# Reading a nanobody interface on a PsbP domain protein

A lone tryptophan sits in a loop of this binding site, which also takes in a set of strands and a stretch of helix. The target is a PsbP C-terminal domain-containing protein from Sphingobacteriales, and the binder is a 114-residue nanobody. Every structure and outcome here is computed, and none has been checked by experiment.

Target sequence: MKKLMLTCVACFTACFGVFAQQENLQIAWPGEYKWKVVSNQSNAAMNLVELIPGAETLNNWSIMATMVSYKNKRVANIAEVQPMLLANMKKTAPKARLAVLESGTKNGRQWTIFKIEAPAFTTVPRPESQLYYATQGDKTLYVSFVAQKTAWLPGAFATKWSNVFKGAQLVMK

Starting nanobody: QVQLVESGGGLVQAGGSLRLSCAASGSDYDFRYAGWYRQAPGKQRELVAAIYNDIIEIYADSVKGRFTLSRDNAKNTVYLQMNSLKPEDTAVYYCNVLSGRYYWGQGTQVTVSS

Backbone model:
């Protein structure tokens, strides 16, 4: 196995530090934003990646894409993440609302797309609304979403991002 | 730049409580990730609790049900409420935030006597 990894040096120079395949959720982020990674956290319980449009800043962004990987986390039904995430958000956004947009199965793995719209937070005087995609891998629960600083998500936004997320693929790297 | 100041540590008897605070300062920071880590003498720093965007909460198994992480985004402050403290909770506690890069506080000592 290690010899085969070395014979592919030209294609995977950054891969020399990884000798075992790891599960990952691959999302085809739309290119028009020229995304940049602004956060990349990894610890014993999770991986977290945040992306914003390349011309923007952490203090002033129009859209933020987030990928969270919960390590060693399994849910029996992917729909369980919906009330769990809403309950947590309601701790600081009591008027937050959740709507399920679509759910399904891809390659034997459950997925769900839903939005959480928070018109106000008790801790900050600005709204935020999020479109979510969640799916269960072998040992990893994946929760990805895009956020806008608005009280609700326009229908065109929800349609666009639902289509982006439905194209996500669970791969071994 | 972000500066973090932990406070609220100290000496407490087993079964007692402490509330740690981590105040972030600096202009124009809107951090969404915050974590608490601890390091006992001779051990590696370990994750205690983390929160992302007030939605996603993670706790180490050893502290579940006893520790609660919260934050006040208007004050850029993260809290760790520690109840039912045990001698094995004795450590230096560090907060961190992720805002373009990792920022770490200097740490606050928690000592739990039997």
């Amino acid at each position: 196995m290690k010899k085969l990894m070395l014979t592919c040096v030209a294609c995977f120079t950054a891969c020399f530090g990884v000798f075992a395949q790891q599960e990952n959720l691959q999302i085809a982020w739309p290119g028009e934003y020229k995304w940049k990674v602004v956060s990349n956290q990894s610890n014993a319980a999770m991986n977290l990646v945040e992306l914003i449009p390349g011309a923007e800043t952490l203090n002033n962004w129009s859209i933020m894409a987030t990928m969270v990987s919960y390590k060693n986390k399994r849910v029996a039904n992917i729909a369980e993440v919906q009330p769990m995430l809403l309950a947590n958000m309601k701790k600081t956004a009591p008027k937050a609302r959740l709507a399920v947009l679509e759910s399904g199965t891809k390659n034997g793995r459950q997925w769900t797309i839903f939005k959480i719209e928070a018109p106000a937070f008790t801790t900050v005087p600005r709204p935020e609304s999020q479109l979510y995609y969640a799916t269960q891998g072998d040992k990893t629960l994946y929760v990805s979403f895009v956020a806008q600083k608005t009280a609700w998500l326009p229908g065109a936004f929800a349609t666009k991002w639902s289509n982006v997320f439905k194209g996500a693929q669970l791969v071994m790297k | 730049q972000v500066q973090l100041v932990e406070s609220g540590g100290g000496l407490v008897q087993a079964g007692g409580s402490l509330r740690l605070s981590c105040a972030a300062s600096g202009s124009d920071y809107d951090f969404r990730y915050a974590g608490w880590y601890r390091q006992a003498p001779g051990k590696q720093r370990e994750l205690v609790a983390a929160i992302y965007n007030d939605i996603i909460e993670i706790y180490a198994d050893s502290v579940k049900g006893r520790f609660t992480l919260s934050r006040d985004n208007a004050k850029n402050t993260v809290y760790l409420q520690m109840n039912s403290l045990k001698p094995e909770d004795t450590a230096v506690y560090y907060c961190n935030v992720l805002s373009g890069r990792y920022y770490w506080g200097q740490g606050t000592q928690v000592t739990v006597s039997s």

Residues are numbered sequentially along each chain, without an antibody numbering scheme. Each mutant makes one substitution in the working design, the best so far, and is compared with it.

## 1. Y33Q

In the model, does Y33Q in CDR1 tighten or loosen the complex?

Result: It loosens the modelled complex greatly. The tyrosine hydrogen-bonds to target Q41 and N43 and rests against Q41, M46 and L48. With glutamine, no reliable pose emerges. Glutamine can still form hydrogen bonds, so the missing ring is a plausible cause. Y33 stays.

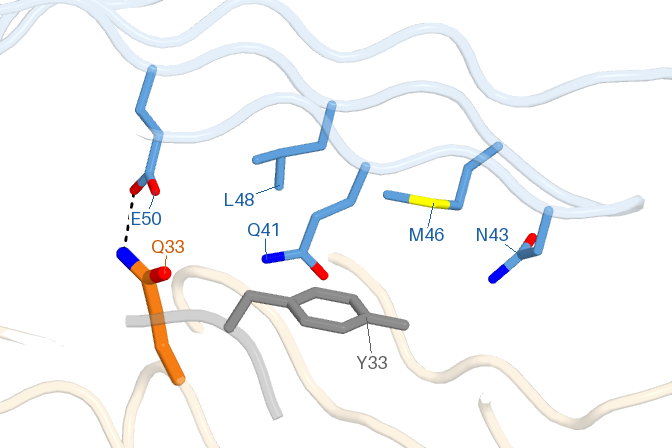
Y33Q, with the old side chain in gray, the new in orange, and target Q41, N43, M46 and L48 in blue. The close-ups each come from a single predicted structure, whose polar contacts are dashed; some don't hold up in repeat predictions, and the text doesn't count them.

## 2. I56M

Would the predictions make I56M in CDR2 worth keeping?

Result: No, predicted binding declines. Isoleucine lies against target V68 and Y70, whereas methionine keeps only Y70. Binder D30 also loses its salt bridge to target R126. The flexible chain may fit this hydrophobic patch less snugly.

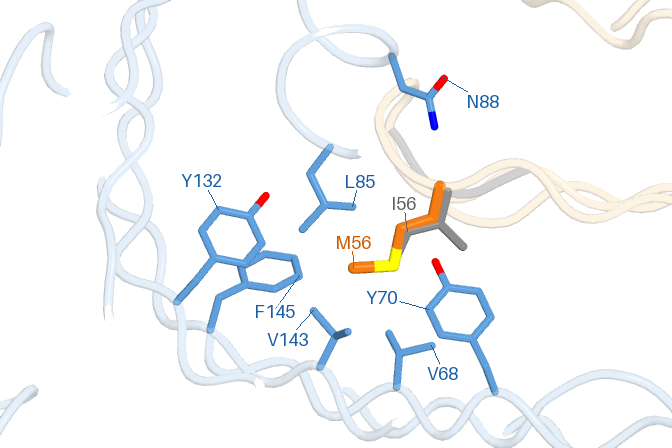
I56M near target V68 and Y70.

## 3. D28I

Is D28I in CDR1 a gain, a loss or neutral for predicted binding?

Result: A loss. Aspartate only grazes target N59, and isoleucine makes no lasting contact. So small a difference does not explain the decline.

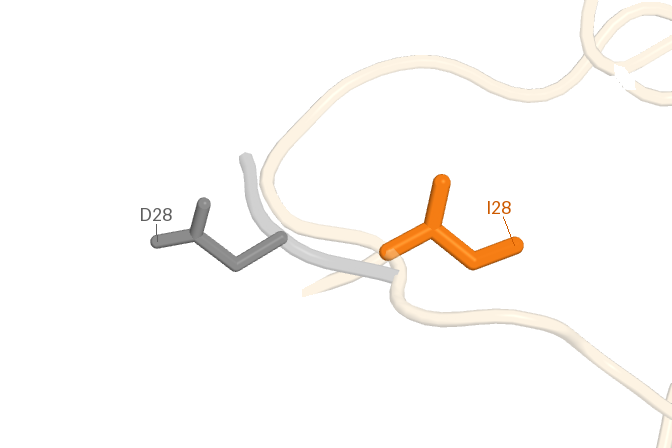
D28I, with the old binder laid onto the new pose and no target residue close enough to draw.

## 4. I55V

Does I55V in CDR2 make the modelled complex tighter or looser?

Result: Tighter, in the model. Valine keeps the backbone hydrogen bond to target N88 and the packing against M89, and adds L85. The shorter side chain may settle more easily against this helix.

Elsewhere, binder R32 meets the target's tryptophan, W61, and binder D54 forms a backbone hydrogen bond with target M89, while binder Y33 and Y37 let go of target Q41. I55V enters the working design.

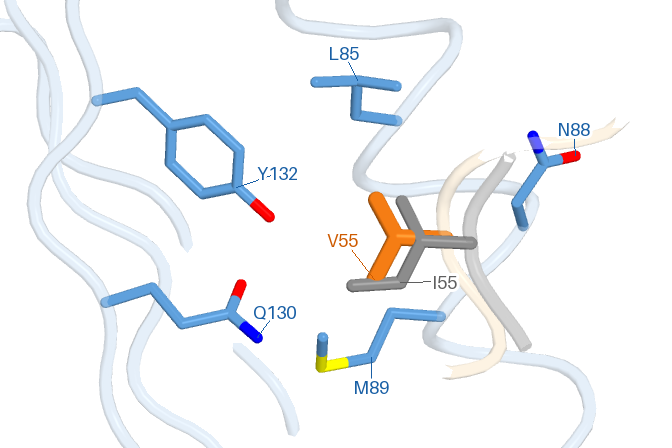
I55V beside target L85, N88 and M89.

## 5. I56L

Does I56L in CDR2 earn a place on predicted binding?

Result: No, computed binding falls. Leucine retains target V68 and Y70 and even reaches L85, but the new contacts of binder R32 with target W61 and binder D54 with target M89 disappear. Since methionine also fares worse, isoleucine's branch next to the backbone may help hold the loop in shape.

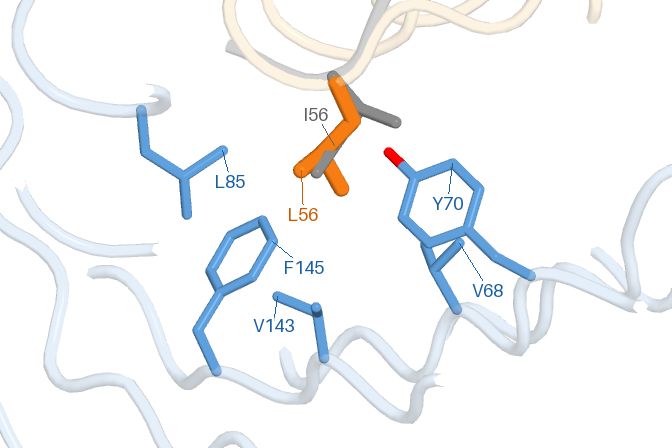
I56L among target V68, Y70 and L85.

## 6. Y52H

How would you label Y52H in CDR2: predicted gain, loss or neutral?

Result: A large loss. Tyrosine lies across target L48, E50, T66 and F145 and hydrogen-bonds to E50 and T66. Histidine keeps L48 and E50 and bonds to Q41, but the binder shifts.

Binder N53 takes over T66 and F145, while binder R32 loses its salt bridge to target E50 and binder Y33 leaves target M46 and L48. The smaller ring probably cannot span the same surface.

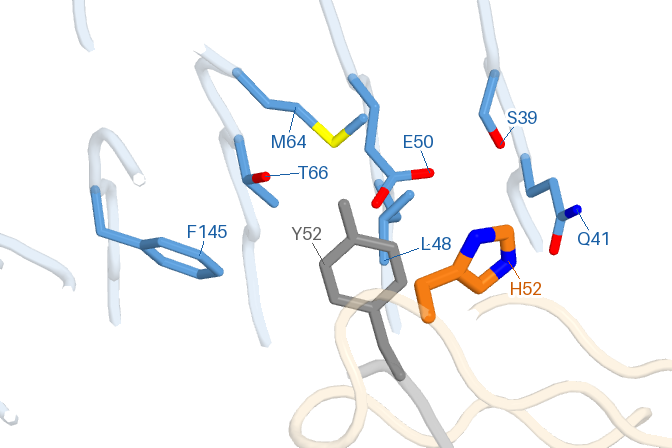
Y52H with target Q41, L48, E50, T66 and F145.

## 7. Y29I

Is the computed complex tighter or looser with Y29I in CDR1?

Result: The computed complex loosens. Tyrosine leans on target N59, while isoleucine finds no stable partner. Binder R32 also loses target W61, and binder D54 loses its backbone bond to target M89, so the ring may help position the neighbouring loops.

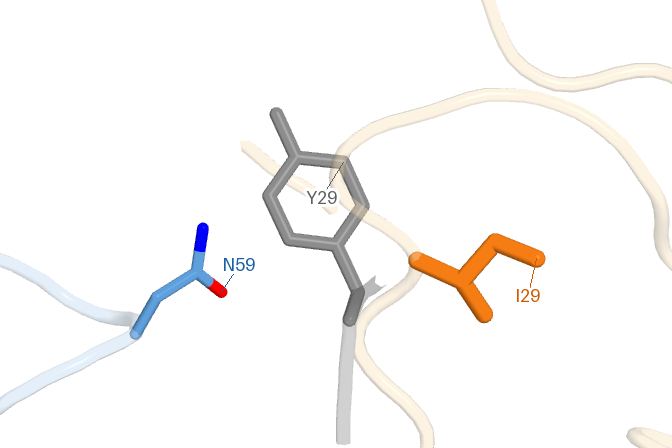
Y29I near target N59.

## 8. D54M

If D54M in CDR2 were adopted, would predicted binding benefit?

Result: No, it is predicted to decline sharply. Aspartate hydrogen-bonds to target T92 and, backbone to backbone, to M89. Methionine gives up both and lies against target F121 and E128.

The pose moves, and binder N53 reaches target T66 and F145, but binder R32 loses its salt bridge to target E50 and binder Y33 slips off target M46 and L48. The new packing apparently fails to repay those losses. D54 remains for now.

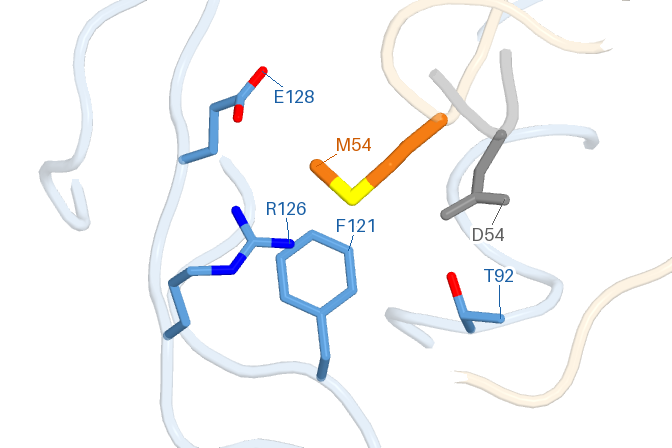
D54M with target T92, F121 and E128.

## 9. Y52L

Does Y52L in CDR2 count as a predicted gain, a loss or neither?

Result: A large loss. The model cannot place this mutant with confidence. Leucine might suit target L48 and F145, but it has no hydroxyl for E50 and T66. Together with histidine, it suggests that this position needs both tyrosine's long ring and its polar tip.

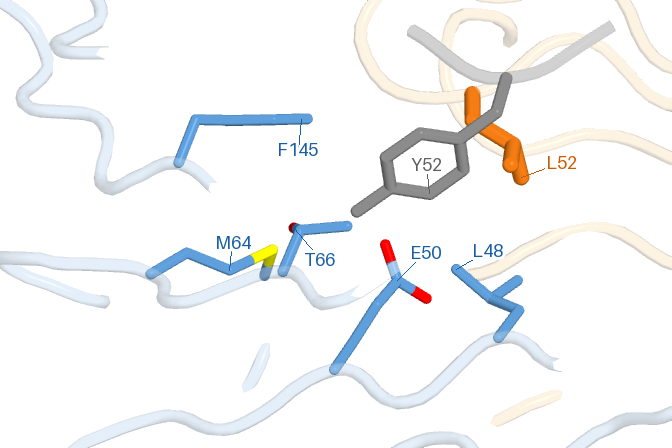
Y52L near target L48, E50, T66 and F145.

## 10. N53S

Does the model show N53S in CDR2 tightening or loosening the complex?

Result: The modelled complex tightens. Asparagine hydrogen-bonds to target E128, and serine bonds to both E128 and Q130, although binder D54 loses its bond to target T92. A compact hydroxyl seems to fit these polar strand residues well. N53S joins I55V in the working design.

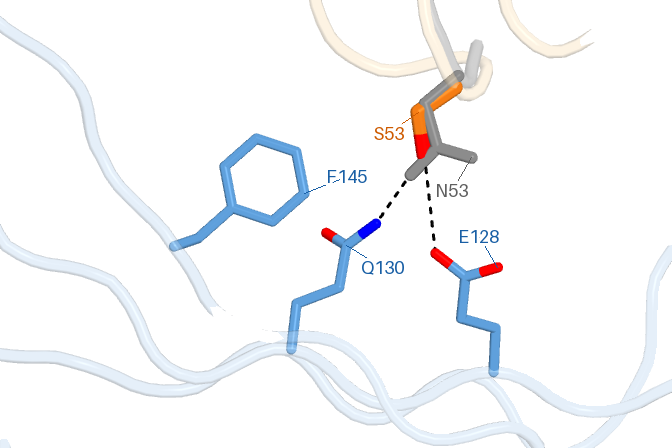
N53S beside target E128 and Q130.

## 11. R101G

Going by the predictions, is R101G in CDR3 worth adopting?

Result: No, expected binding drops. Arginine merely brushes target Q41, and glycine has no persistent contact. Binder Y33 and Y37 regain Q41, but Y33 loses target L48 and binder D30 loses its salt bridge to target R126. The effect looks indirect, perhaps through a more flexible CDR3.

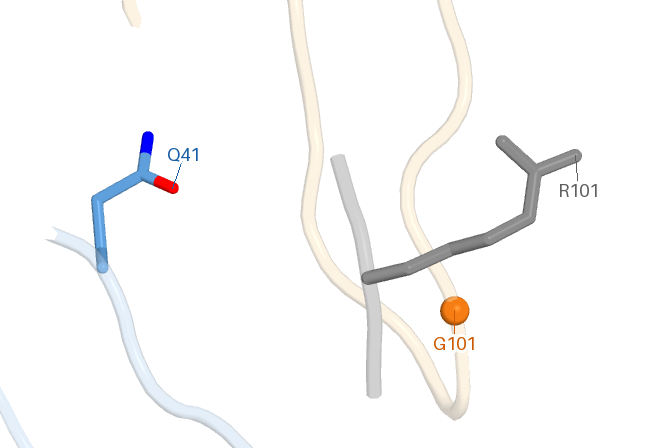
R101G near target Q41.

## 12. V55I

With S53 now present, is V55I in CDR2 a predicted gain, a loss or neutral?

Result: A large loss. Isoleucine keeps target N88 and M89 but trades L85 for Y132 and F145, and binder S53 loses its hydrogen bond to target E128. The extra carbon may crowd the loop. Valine is favored in both comparisons and stays.

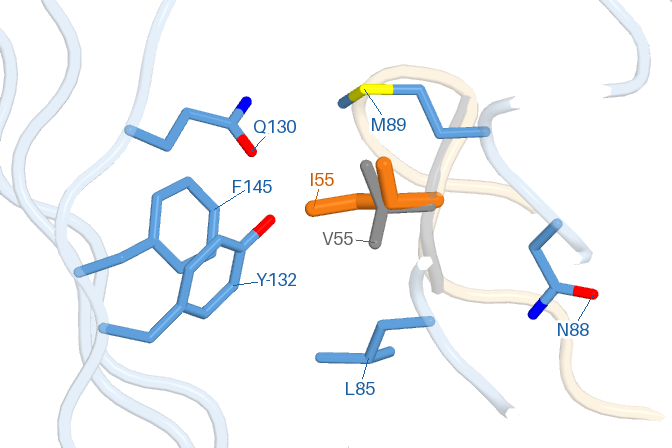
V55I among target L85, N88, M89, Y132 and F145.

## 13. G100Q

In the computation, does G100Q in CDR3 tighten or loosen the complex?

Result: It loosens the computed complex greatly. Glycine sits lightly against target V38, S39, Q41 and L58, whereas glutamine rests on N59 in a shifted pose.

Binder S53 and I56 pick up target F145, and binder N73 reaches target T123. However, binder R32 leaves target M64, and binder Y33 leaves target N43 and M46. There may be no room for this side chain in the earlier pose.

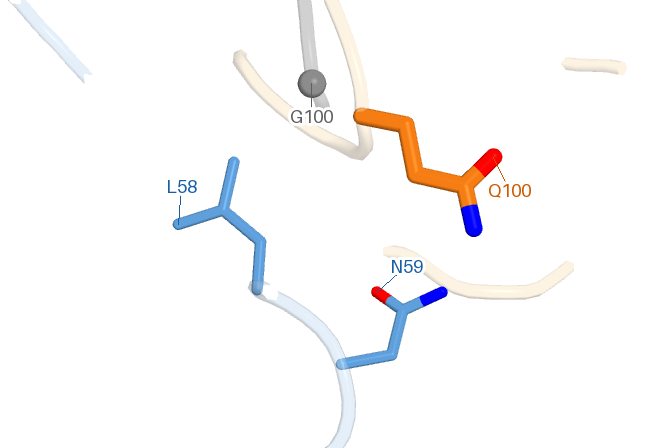
G100Q near target L58 and N59, with the old binder laid onto the new pose.

## 14. R32Y

Would R32Y in CDR1 be worth keeping for predicted binding?

Result: No, predicted binding falls steeply, and no dependable pose is found. Arginine forms salt bridges with target E50 and E128 and lies against W61 and M64. Tyrosine could offer packing, but it has no positive charge for the glutamates, which is the likely problem.

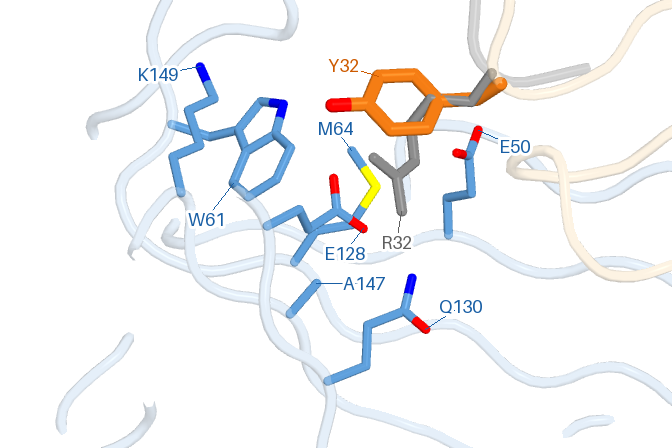
R32Y laid onto the earlier design's pose, near target E50, W61, M64 and E128.

## 15. D54Y

Which label fits D54Y in CDR2: predicted gain, loss or neutral?

Result: A gain. Aspartate at this stage touches target F121 and makes a backbone hydrogen bond with M89. Tyrosine packs against M89, F121 and E128, and the binder shifts. Binder D30 trades target R126 for V124, binder R32 leaves target E50 and M64, and binder L47 and Y52 reach target Q41 and S39, respectively.

Methionine also reaches F121 and E128 yet fares badly, so the broad ring's added packing on M89 may matter. That mutant lacks S53, however, so the comparison is imperfect. D54Y is kept.

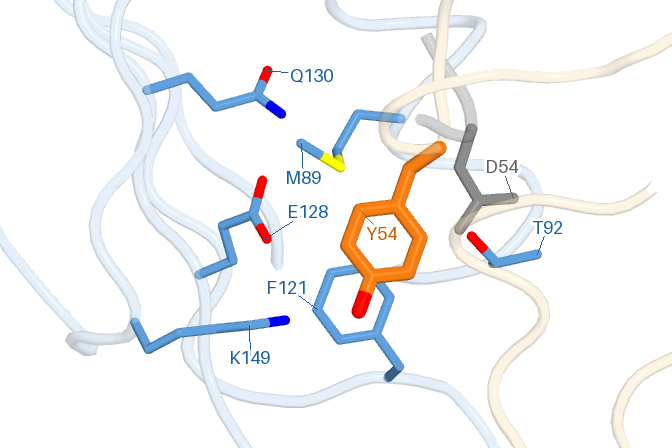
D54Y with target M89, F121 and E128.

## What the predictions favor

The best design carries N53S, D54Y and I55V. Its predicted binding is far better than that of the start, and its interface is modelled with confidence.

Final nanobody: QVQLVESGGGLVQAGGSLRLSCAASGSDYDFRYAGWYRQAPGKQRELVAAIYSYVIEIYADSVKGRFTLSRDNAKNTVYLQMNSLKPEDTAVYYCNVLSGRYYWGQGTQVTVSS

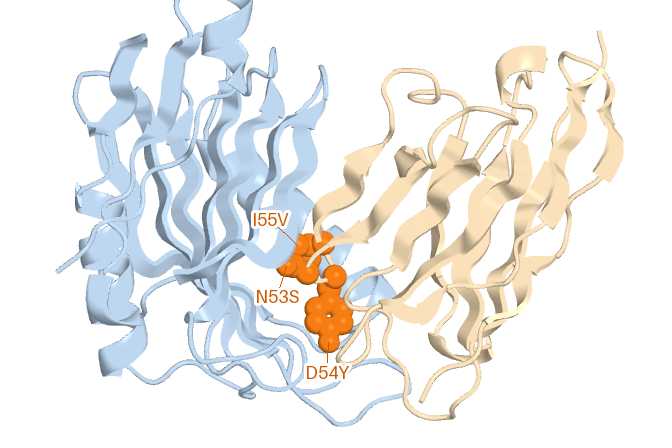
The final complex, with the target in pale blue, the binder in pale orange and the side chains that differ from the start as orange spheres.

CDR2 carries much of the modelled interface. The predictions favor tyrosine at binder position 52, which finally lies across target S39, Q41, L48 and E50. Position 53 suits a small polar residue, with serine now bonding to target E50 and, through the backbone, Q130. Position 54 suits an aromatic ring against target M89 and F121. Compact valine is preferred at 55, beside the target helix, and isoleucine at 56, now on target L48, V68 and F145.

Complementary charges surround this core, with binder R32 pairing with target E128, binder D28 with target R126, and binder E57 with target K91. The predictions also favor keeping binder Y29, Y33, G100 and R101, although these are tested only before the final shift in pose and are not among the final design's main contacts.

The changes to avoid, in these models, are a smaller residue at binder position 52, extra bulk at 55 or 100, methionine at 54 or 56, leucine at 56, isoleucine at 28, and loss of the positive charge at 32.